This site on lamprey Baculoviral IAP repeat containing 5a puts an acidic loop, a small hydrophobic patch and a pair of helix lysines side by side. A binder has to cover the greasy part while accommodating opposite charges on either side of it.

Target sequence: TTMEKYTQIGEEFYDLERRRKTYDDRWPFKENCACTPEQMAIAGFLHQPSDLELDAVICFFCFKELDGWEQDDVPLIEHKKHSSDCGFLTRKKEFEDLTVQEFISLETERQKNLLKKVISTKKTEFLHQADAVRRQLEQLHDL

Starting nanobody: EVQLVESGGGVVQPGGSLRLSCVASRITYPLKNMAWYRQTPGNQRDWLATIDDDGLTSYADSVKGRFTVSRDNAKNTVYLQMNSLRPEDTALYYCRDKDNGYWGQGTLVTVSS

Predicted starting complex, target first:
Amino acid sequence: TTMEKYTQIGEEFYDLERRRKTYDDRWPFKENCACTPEQMAIAGFLHQPSDLELDAVICFFCFKELDGWEQDDVPLIEHKKHSSDCGFLTRKKEFEDLTVQEFISLETERQKNLLKKVISTKKTEFLHQADAVRRQLEQLHDL
Amino acid sequence: EVQLVESGGGVVQPGGSLRLSCVASRITYPLKNMAWYRQTPGNQRDWLATIDDDGLTSYADSVKGRFTVSRDNAKNTVYLQMNSLRPEDTALYYCRDKDNGYWGQGTLVTVSS
């Protein structure tokens, strides 16, 4: 479900290696490209492949979803382009150098981002359902 | 219509160097995400390097340490400095305006003794 999809993205993904391990053999760009699994993980992205989109990814921090990757797409550049205010991108320290208070502050921001993403996704789903019902009602009134 | 024109290609011996230029003309906007590619006959174009408007660069493993991308925004020009050239670097080299989808015509680089 929508809630399960996003809530499964937990604090373990502050660790680069955990992000890197989300990339399996379905990722189409392995070498001689800008968007290798290593570079994707460095930029904060987790692999979320489906049968329809083998290159779908999501940022663990801001929850921005991207797909349609090309060989020359630099993950950090694309992240900055599509989510310039992301706290992962704008951070002043590496995570290893944070105090407990600084980490709680970042994690609070991440949790706010999670809630915003869930609410936004639910709103979009409801609007699509409403449009589908309206189209079915309009078809029933066609004489 | 925007035109990207590559230049600086030629024939060079192995171990040699060349500097390619990509000049954008008829531009009404600042260049942002620019990339270099190369192509050999019968193959798809291979990405080599990217540079954004902040100067952030990325390189394909096959050219890292040998090729350097740079830019001069006042001249709407992107450069590719190619050092330690090898015969397998022989190809038609293209620049691309990634954000707007434009390609140049290509400039030929031949590395042979």

Numbering runs sequentially along each chain and follows no antibody scheme. All structures and outcomes here are computed predictions, not measurements, and real binding may differ. Each mutant is made from, and compared with, the best design so far, which I call the template.

## Mutant 1

After T50I+D52L+D54W, the binder is predicted to hold the target more loosely than the starting template does. In the template's CDR2, Thr50 touches target Val74, Asp52 touches Ile77, and both aspartates pair with Lys80. The mutant has no reliable pose, plausibly because hydrophobic side chains cannot replace those salt bridges.

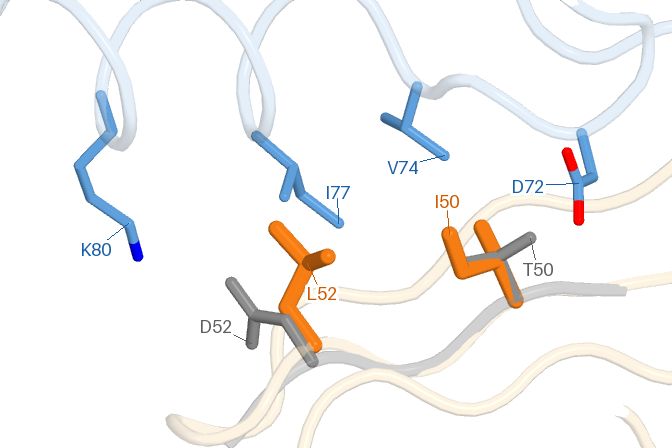
T50I and D52L overlaid on the template's pose, with old side chains gray, new ones orange, and target Asp72, Val74, Ile77 and Lys80 blue. Here and below, any dashes link polar atoms that lie close in one sampled model; a bond that most other predictions lack is treated as absent in the text.

## Mutant 2

The predicted effect of N33Y+L56F on binding is neutral. In CDR1, Asn33 only grazes target Ile77, whereas tyrosine rests against it and hydrogen bonds to Glu78 and the Val74 backbone. In CDR2, position 56 keeps Ile77 but trades Leu76 for Val74. The added bonds bring no net gain, so the template stays.

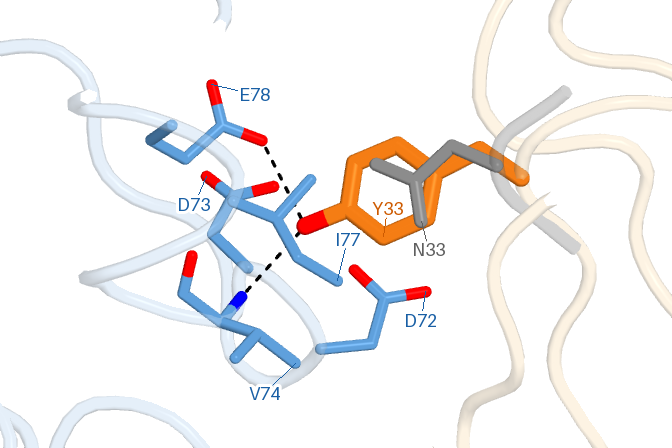
N33Y beside target Val74, Ile77 and Glu78.

## Mutant 3

Relative to the template, S58T makes the modelled interaction weaker. Ser58 in CDR2 sits against target Val74, and with threonine the binder cannot be placed confidently. There may be little room for an extra methyl group.

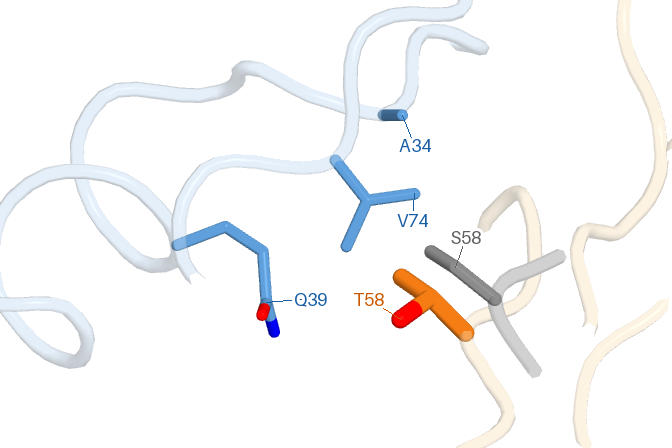
S58T with target Ala34, Gln39 and Val74.

## Mutant 4

With N33Y+L56P+K98D, the binder is expected to bind less tightly. No dependable pose emerges. Lys98 in CDR3 normally pairs with target Asp72 and Asp73, so charge reversal is a suspect, although proline could also distort CDR2 where Leu56 meets Leu76 and Ile77.

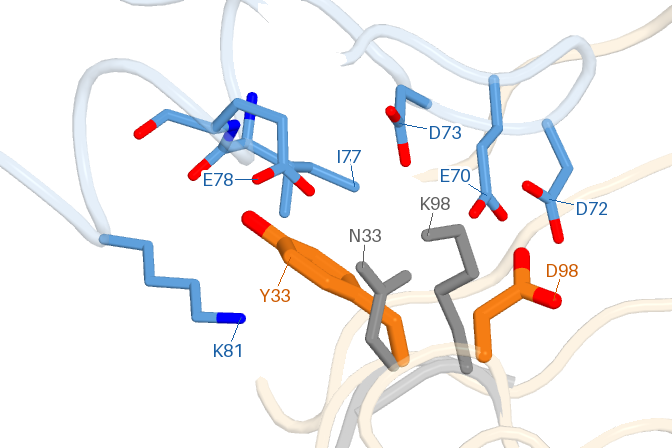
K98D and N33Y overlaid on the template's pose, near target Asp72, Asp73 and Ile77.

## Mutant 5

After L56F alone, the binder is predicted to grip more tightly than the template. Phenylalanine touches the same target residues as leucine, Leu76 and Ile77, and perhaps covers them more fully. This mutant becomes the template.

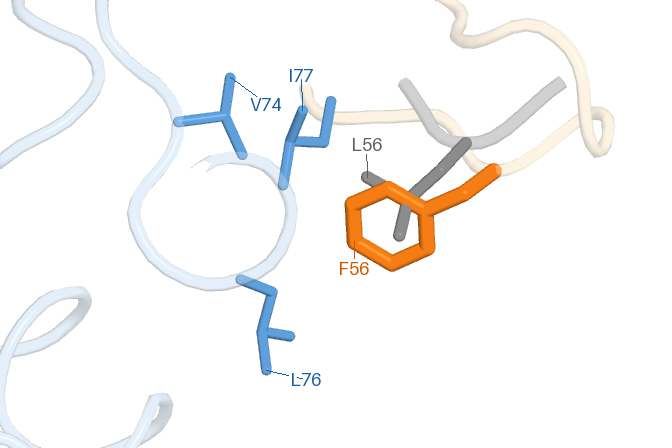
L56F beside target Val74, Leu76 and Ile77.

## Mutant 6

The computed effect of K98T is a large reduction in binding. Threonine has neither the reach nor the charge to reproduce lysine's salt bridges to target Asp72 and Asp73, which probably explains why no convincing complex forms.

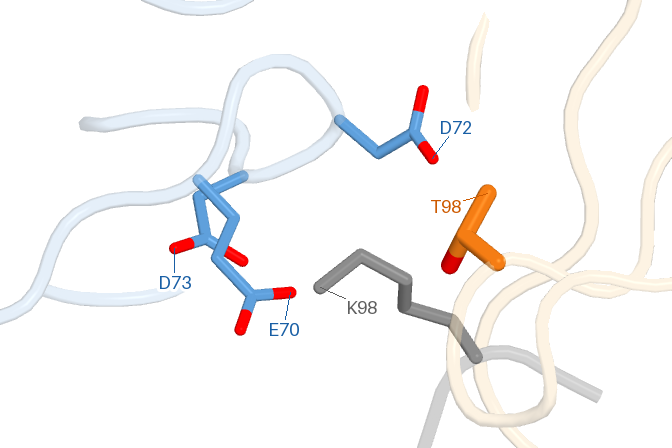
K98T with target Glu70, Asp72 and Asp73.

## Mutant 7

Compared with the template, D52T+F56W makes the predicted interaction much weaker. Threonine removes a charge facing target Lys80, while tryptophan may be too bulky for the spot on Leu76 and Ile77. The pose is uncertain, and either replacement could be responsible.

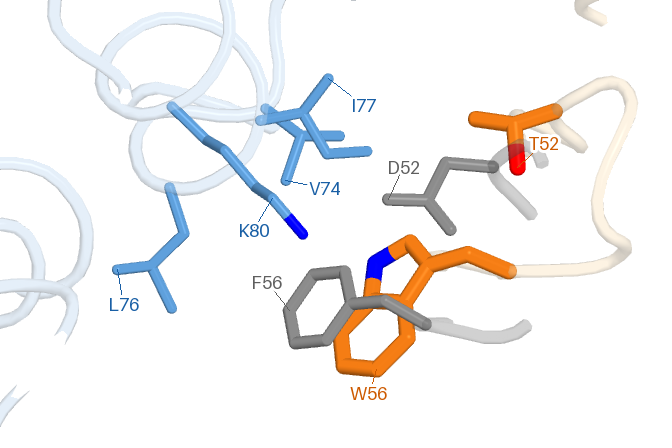
F56W and D52T near target Leu76, Ile77 and Lys80.

## Mutant 8

With F56I+S58A, the binder is expected to bind far more tightly. The target partners stay the same: Leu76 and Ile77 for position 56, Val74 for position 58. Compact aliphatic groups may fit this patch better, and alanine avoids burying a hydroxyl against valine. Neither replacement is tested alone, and both enter the template.

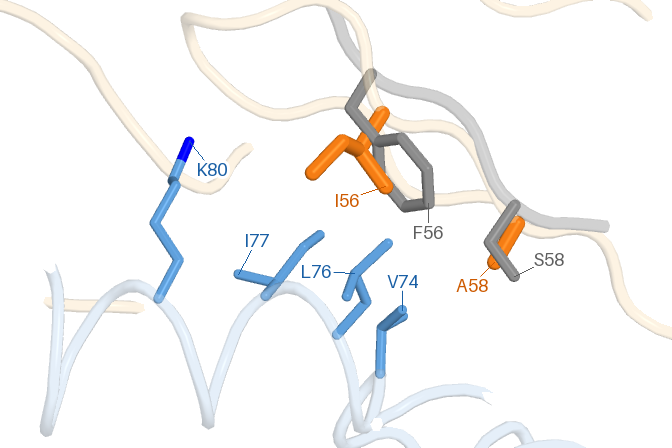
F56I and S58A beside target Val74, Leu76 and Ile77.

## Mutant 9

After T28D+N33H, the modelled hold on the target is looser than the template's. In CDR1, position 28 has no lasting contact before or after, and histidine lies against target Ile77, as Asn33 now does. Binder Trp47 gains contact with Gln71 and Arg96 a salt bridge to Glu70, so the contacts don't explain the loss.

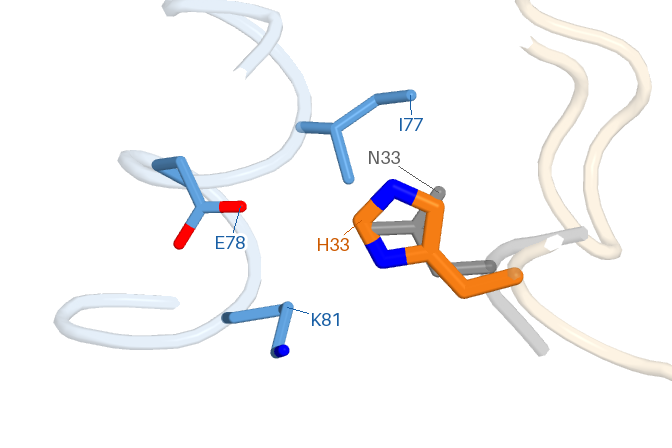
N33H with target Ile77, Glu78 and Lys81.

## Mutant 10

The effect of N33H alone is a large drop in predicted binding. Position 33 still touches target Ile77, and binder Lys98 adds packing against Asp73. Again, the contacts offer no clear cause.

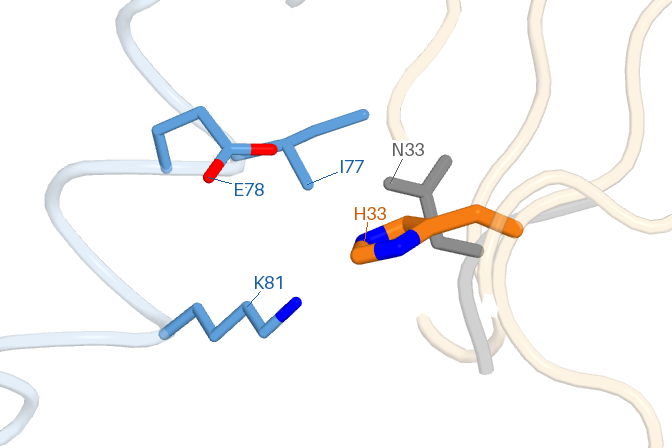
N33H near target Ile77, Glu78 and Lys81.

## Mutant 11

Relative to the template, N33H+M34T+G101D makes the computed interaction stronger. His33 keeps the contact with target Ile77, while positions 34 (CDR1) and 101 (CDR3) make no stable contact in either form. Elsewhere, binder Ala35 now meets target Asp72, Trp47 meets Gln71, and Thr50 hydrogen bonds to the Asp72 backbone.

Since N33H alone is unfavorable, one or both companions may act indirectly, perhaps by adjusting how the loops sit. All three are carried forward.

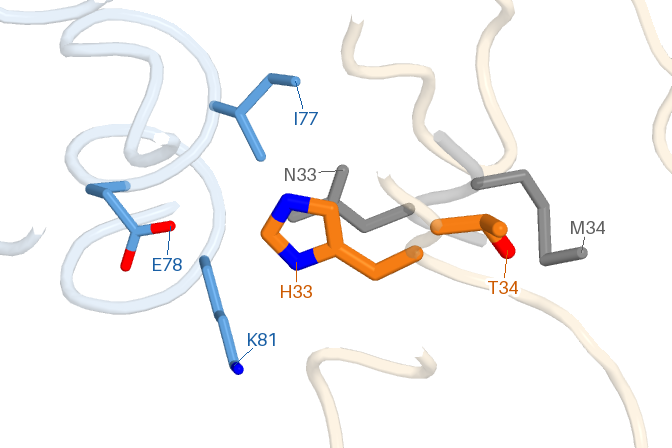
N33H and M34T with target Ile77, Glu78 and Lys81.

## Mutant 12

With D52E+R96K, the binder is expected to bind far less tightly. Lys96 in CDR3 keeps arginine's salt bridges to target Glu70 and Asp72. The longer Glu52, however, loses Lys80, touches Val74 as well as Ile77, and approaches the like-charged Glu78. Binder Asp54 also loses Lys80, and His33 and Ala58 lose their hydrophobic contacts. Conserving charge need not conserve geometry.

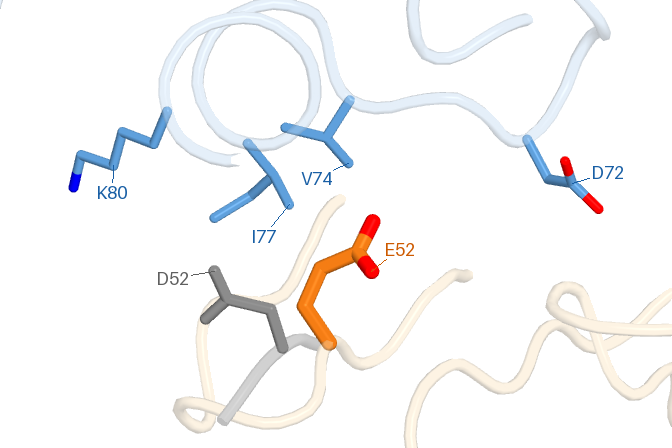
D52E among target Asp72, Val74, Ile77 and Lys80.

## Mutant 13

After D52R, the binder is predicted to hold on much more loosely. Aspartate fits against target Ile77 and pairs with Lys80. A long cation would probably crowd the first and repel the second, though there is no trustworthy pose to confirm it.

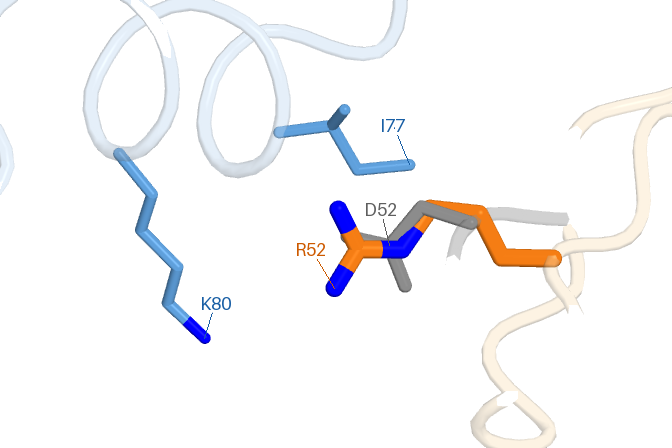
D52R beside target Ile77 and Lys80.

## Mutant 14

Judged against the template, K98G sharply reduces modelled binding. Glycine gives up the salt bridges to target Asp72 and Asp73. Binder His33 shifts from Ile77 to Asp72, and Asp52 and Asp54 both lose Lys80, suggesting that Lys98 helps align the whole interface.

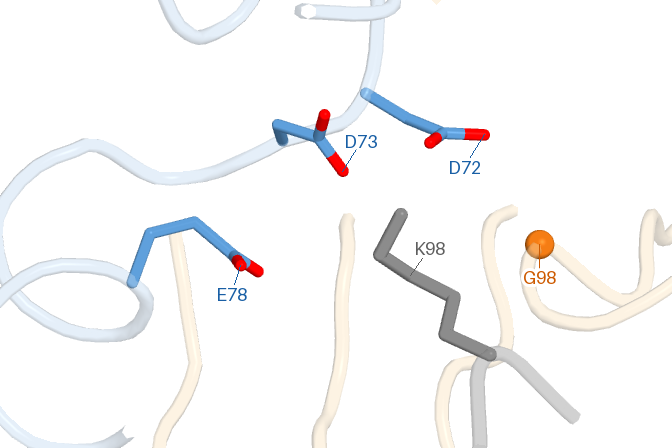
K98G with target Asp72, Asp73 and Glu78.

## Mutant 15

R96K alone makes the predicted interaction neither stronger nor weaker. Lysine keeps the bridges to target Glu70 and Asp72, although binder Asp101 now sits near the like-charged Glu70. The template retains arginine, and the result points to D52E as the likely problem in mutant 12.

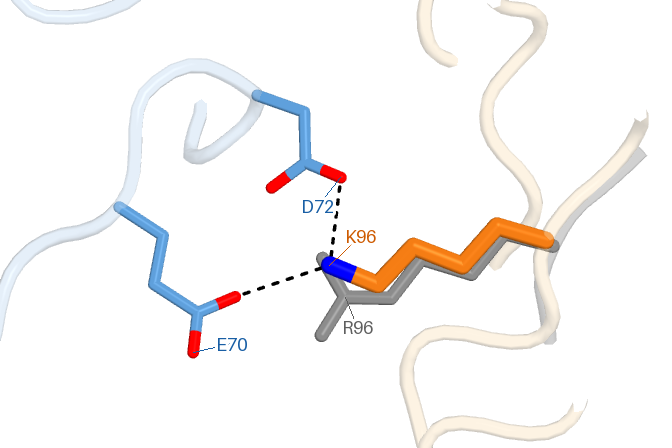
R96K beside target Glu70 and Asp72.

## Mutant 16

With K98D, the binder is expected to bind much less tightly. A carboxylate replaces the cation that paired with target Asp72 and Asp73. No pose is well supported, but lost attraction and added repulsion are the natural reading.

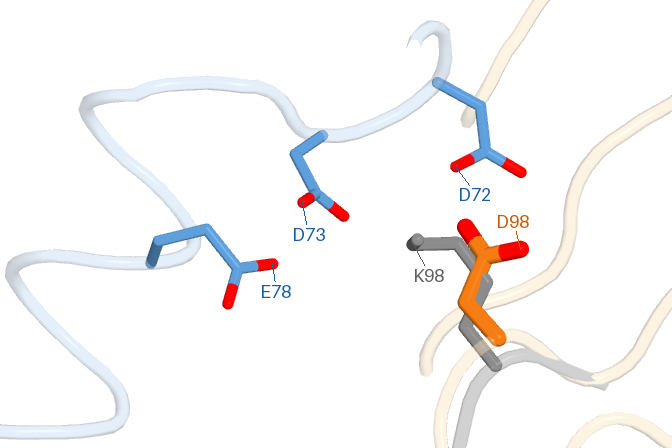
K98D overlaid on the template's pose, near target Asp72, Asp73 and Glu78.

## Mutant 17

After H33W+D54W+K98Q, the computed grip is far looser than the template's. The mutant puts a bulky ring where His33 meets target Ile77 and removes charged partners for Lys80, Asp72 and Asp73. Its placement is unresolved, and the three effects cannot be separated.

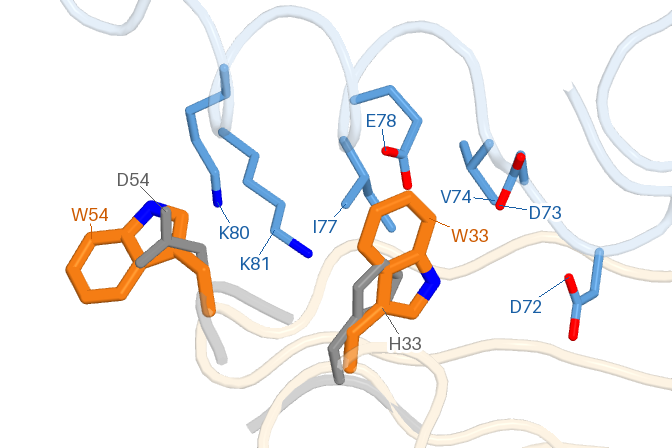
D54W and H33W overlaid on the template's pose, near target Ile77, Glu78 and Lys80.

## Mutant 18

The predicted effect of D52G+D54E+R96I is a reduction in binding. Glu54 still reaches target Lys80, but Gly52 loses that bridge and only brushes Ile77, and Ile96 lets go of Glu70 and Asp72. A new contact between binder His33 and Lys81 apparently cannot compensate.

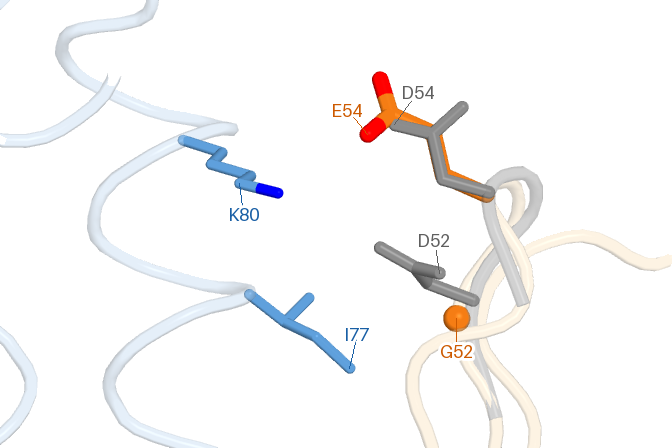
D52G and D54E beside target Ile77 and Lys80.

## What the predictions favor

The best design is mutant 11, which carries N33H+M34T+L56I+S58A+G101D relative to the start. It is predicted to bind far better than the starting nanobody, with moderate confidence in the modelled interface.

Final sequence: EVQLVESGGGVVQPGGSLRLSCVASRITYPLKHTAWYRQTPGNQRDWLATIDDDGITAYADSVKGRFTVSRDNAKNTVYLQMNSLRPEDTALYYCRDKDNDYWGQGTLVTVSS

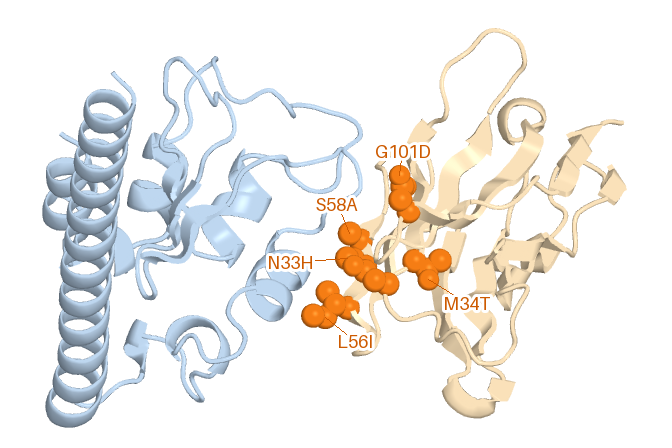
The whole final complex, with the target pale blue, the binder pale orange, and side chains that differ from the start as orange spheres.

The predictions favor positive charge facing the target's acidic loop. Binder Lys98 is the clearest case, since threonine, glycine and aspartate each cost a great deal, while position 96 accepts arginine or lysine. Framework Tyr37 hydrogen bonds to target Asp72 and Trp47 lies across the neighboring loops, though neither is varied.

Facing the helix, they favor acids: binder Asp52, Asp53 and Asp54 pair with target Lys80, and Asp99 with Lys81. Position 52 appears to need aspartate's short reach as well as its charge. Between the charged zones, the best combination is compact and nonpolar, with binder Ile56 on target Ile77 and Ala58 on Val74.

On this evidence, avoid reversing the charge at binder positions 52 or 98, trading salt bridges for hydrophobic bulk, or putting threonine at 58. His33 is favored only in the company of Thr34 and Asp101, so it should not be borrowed on its own.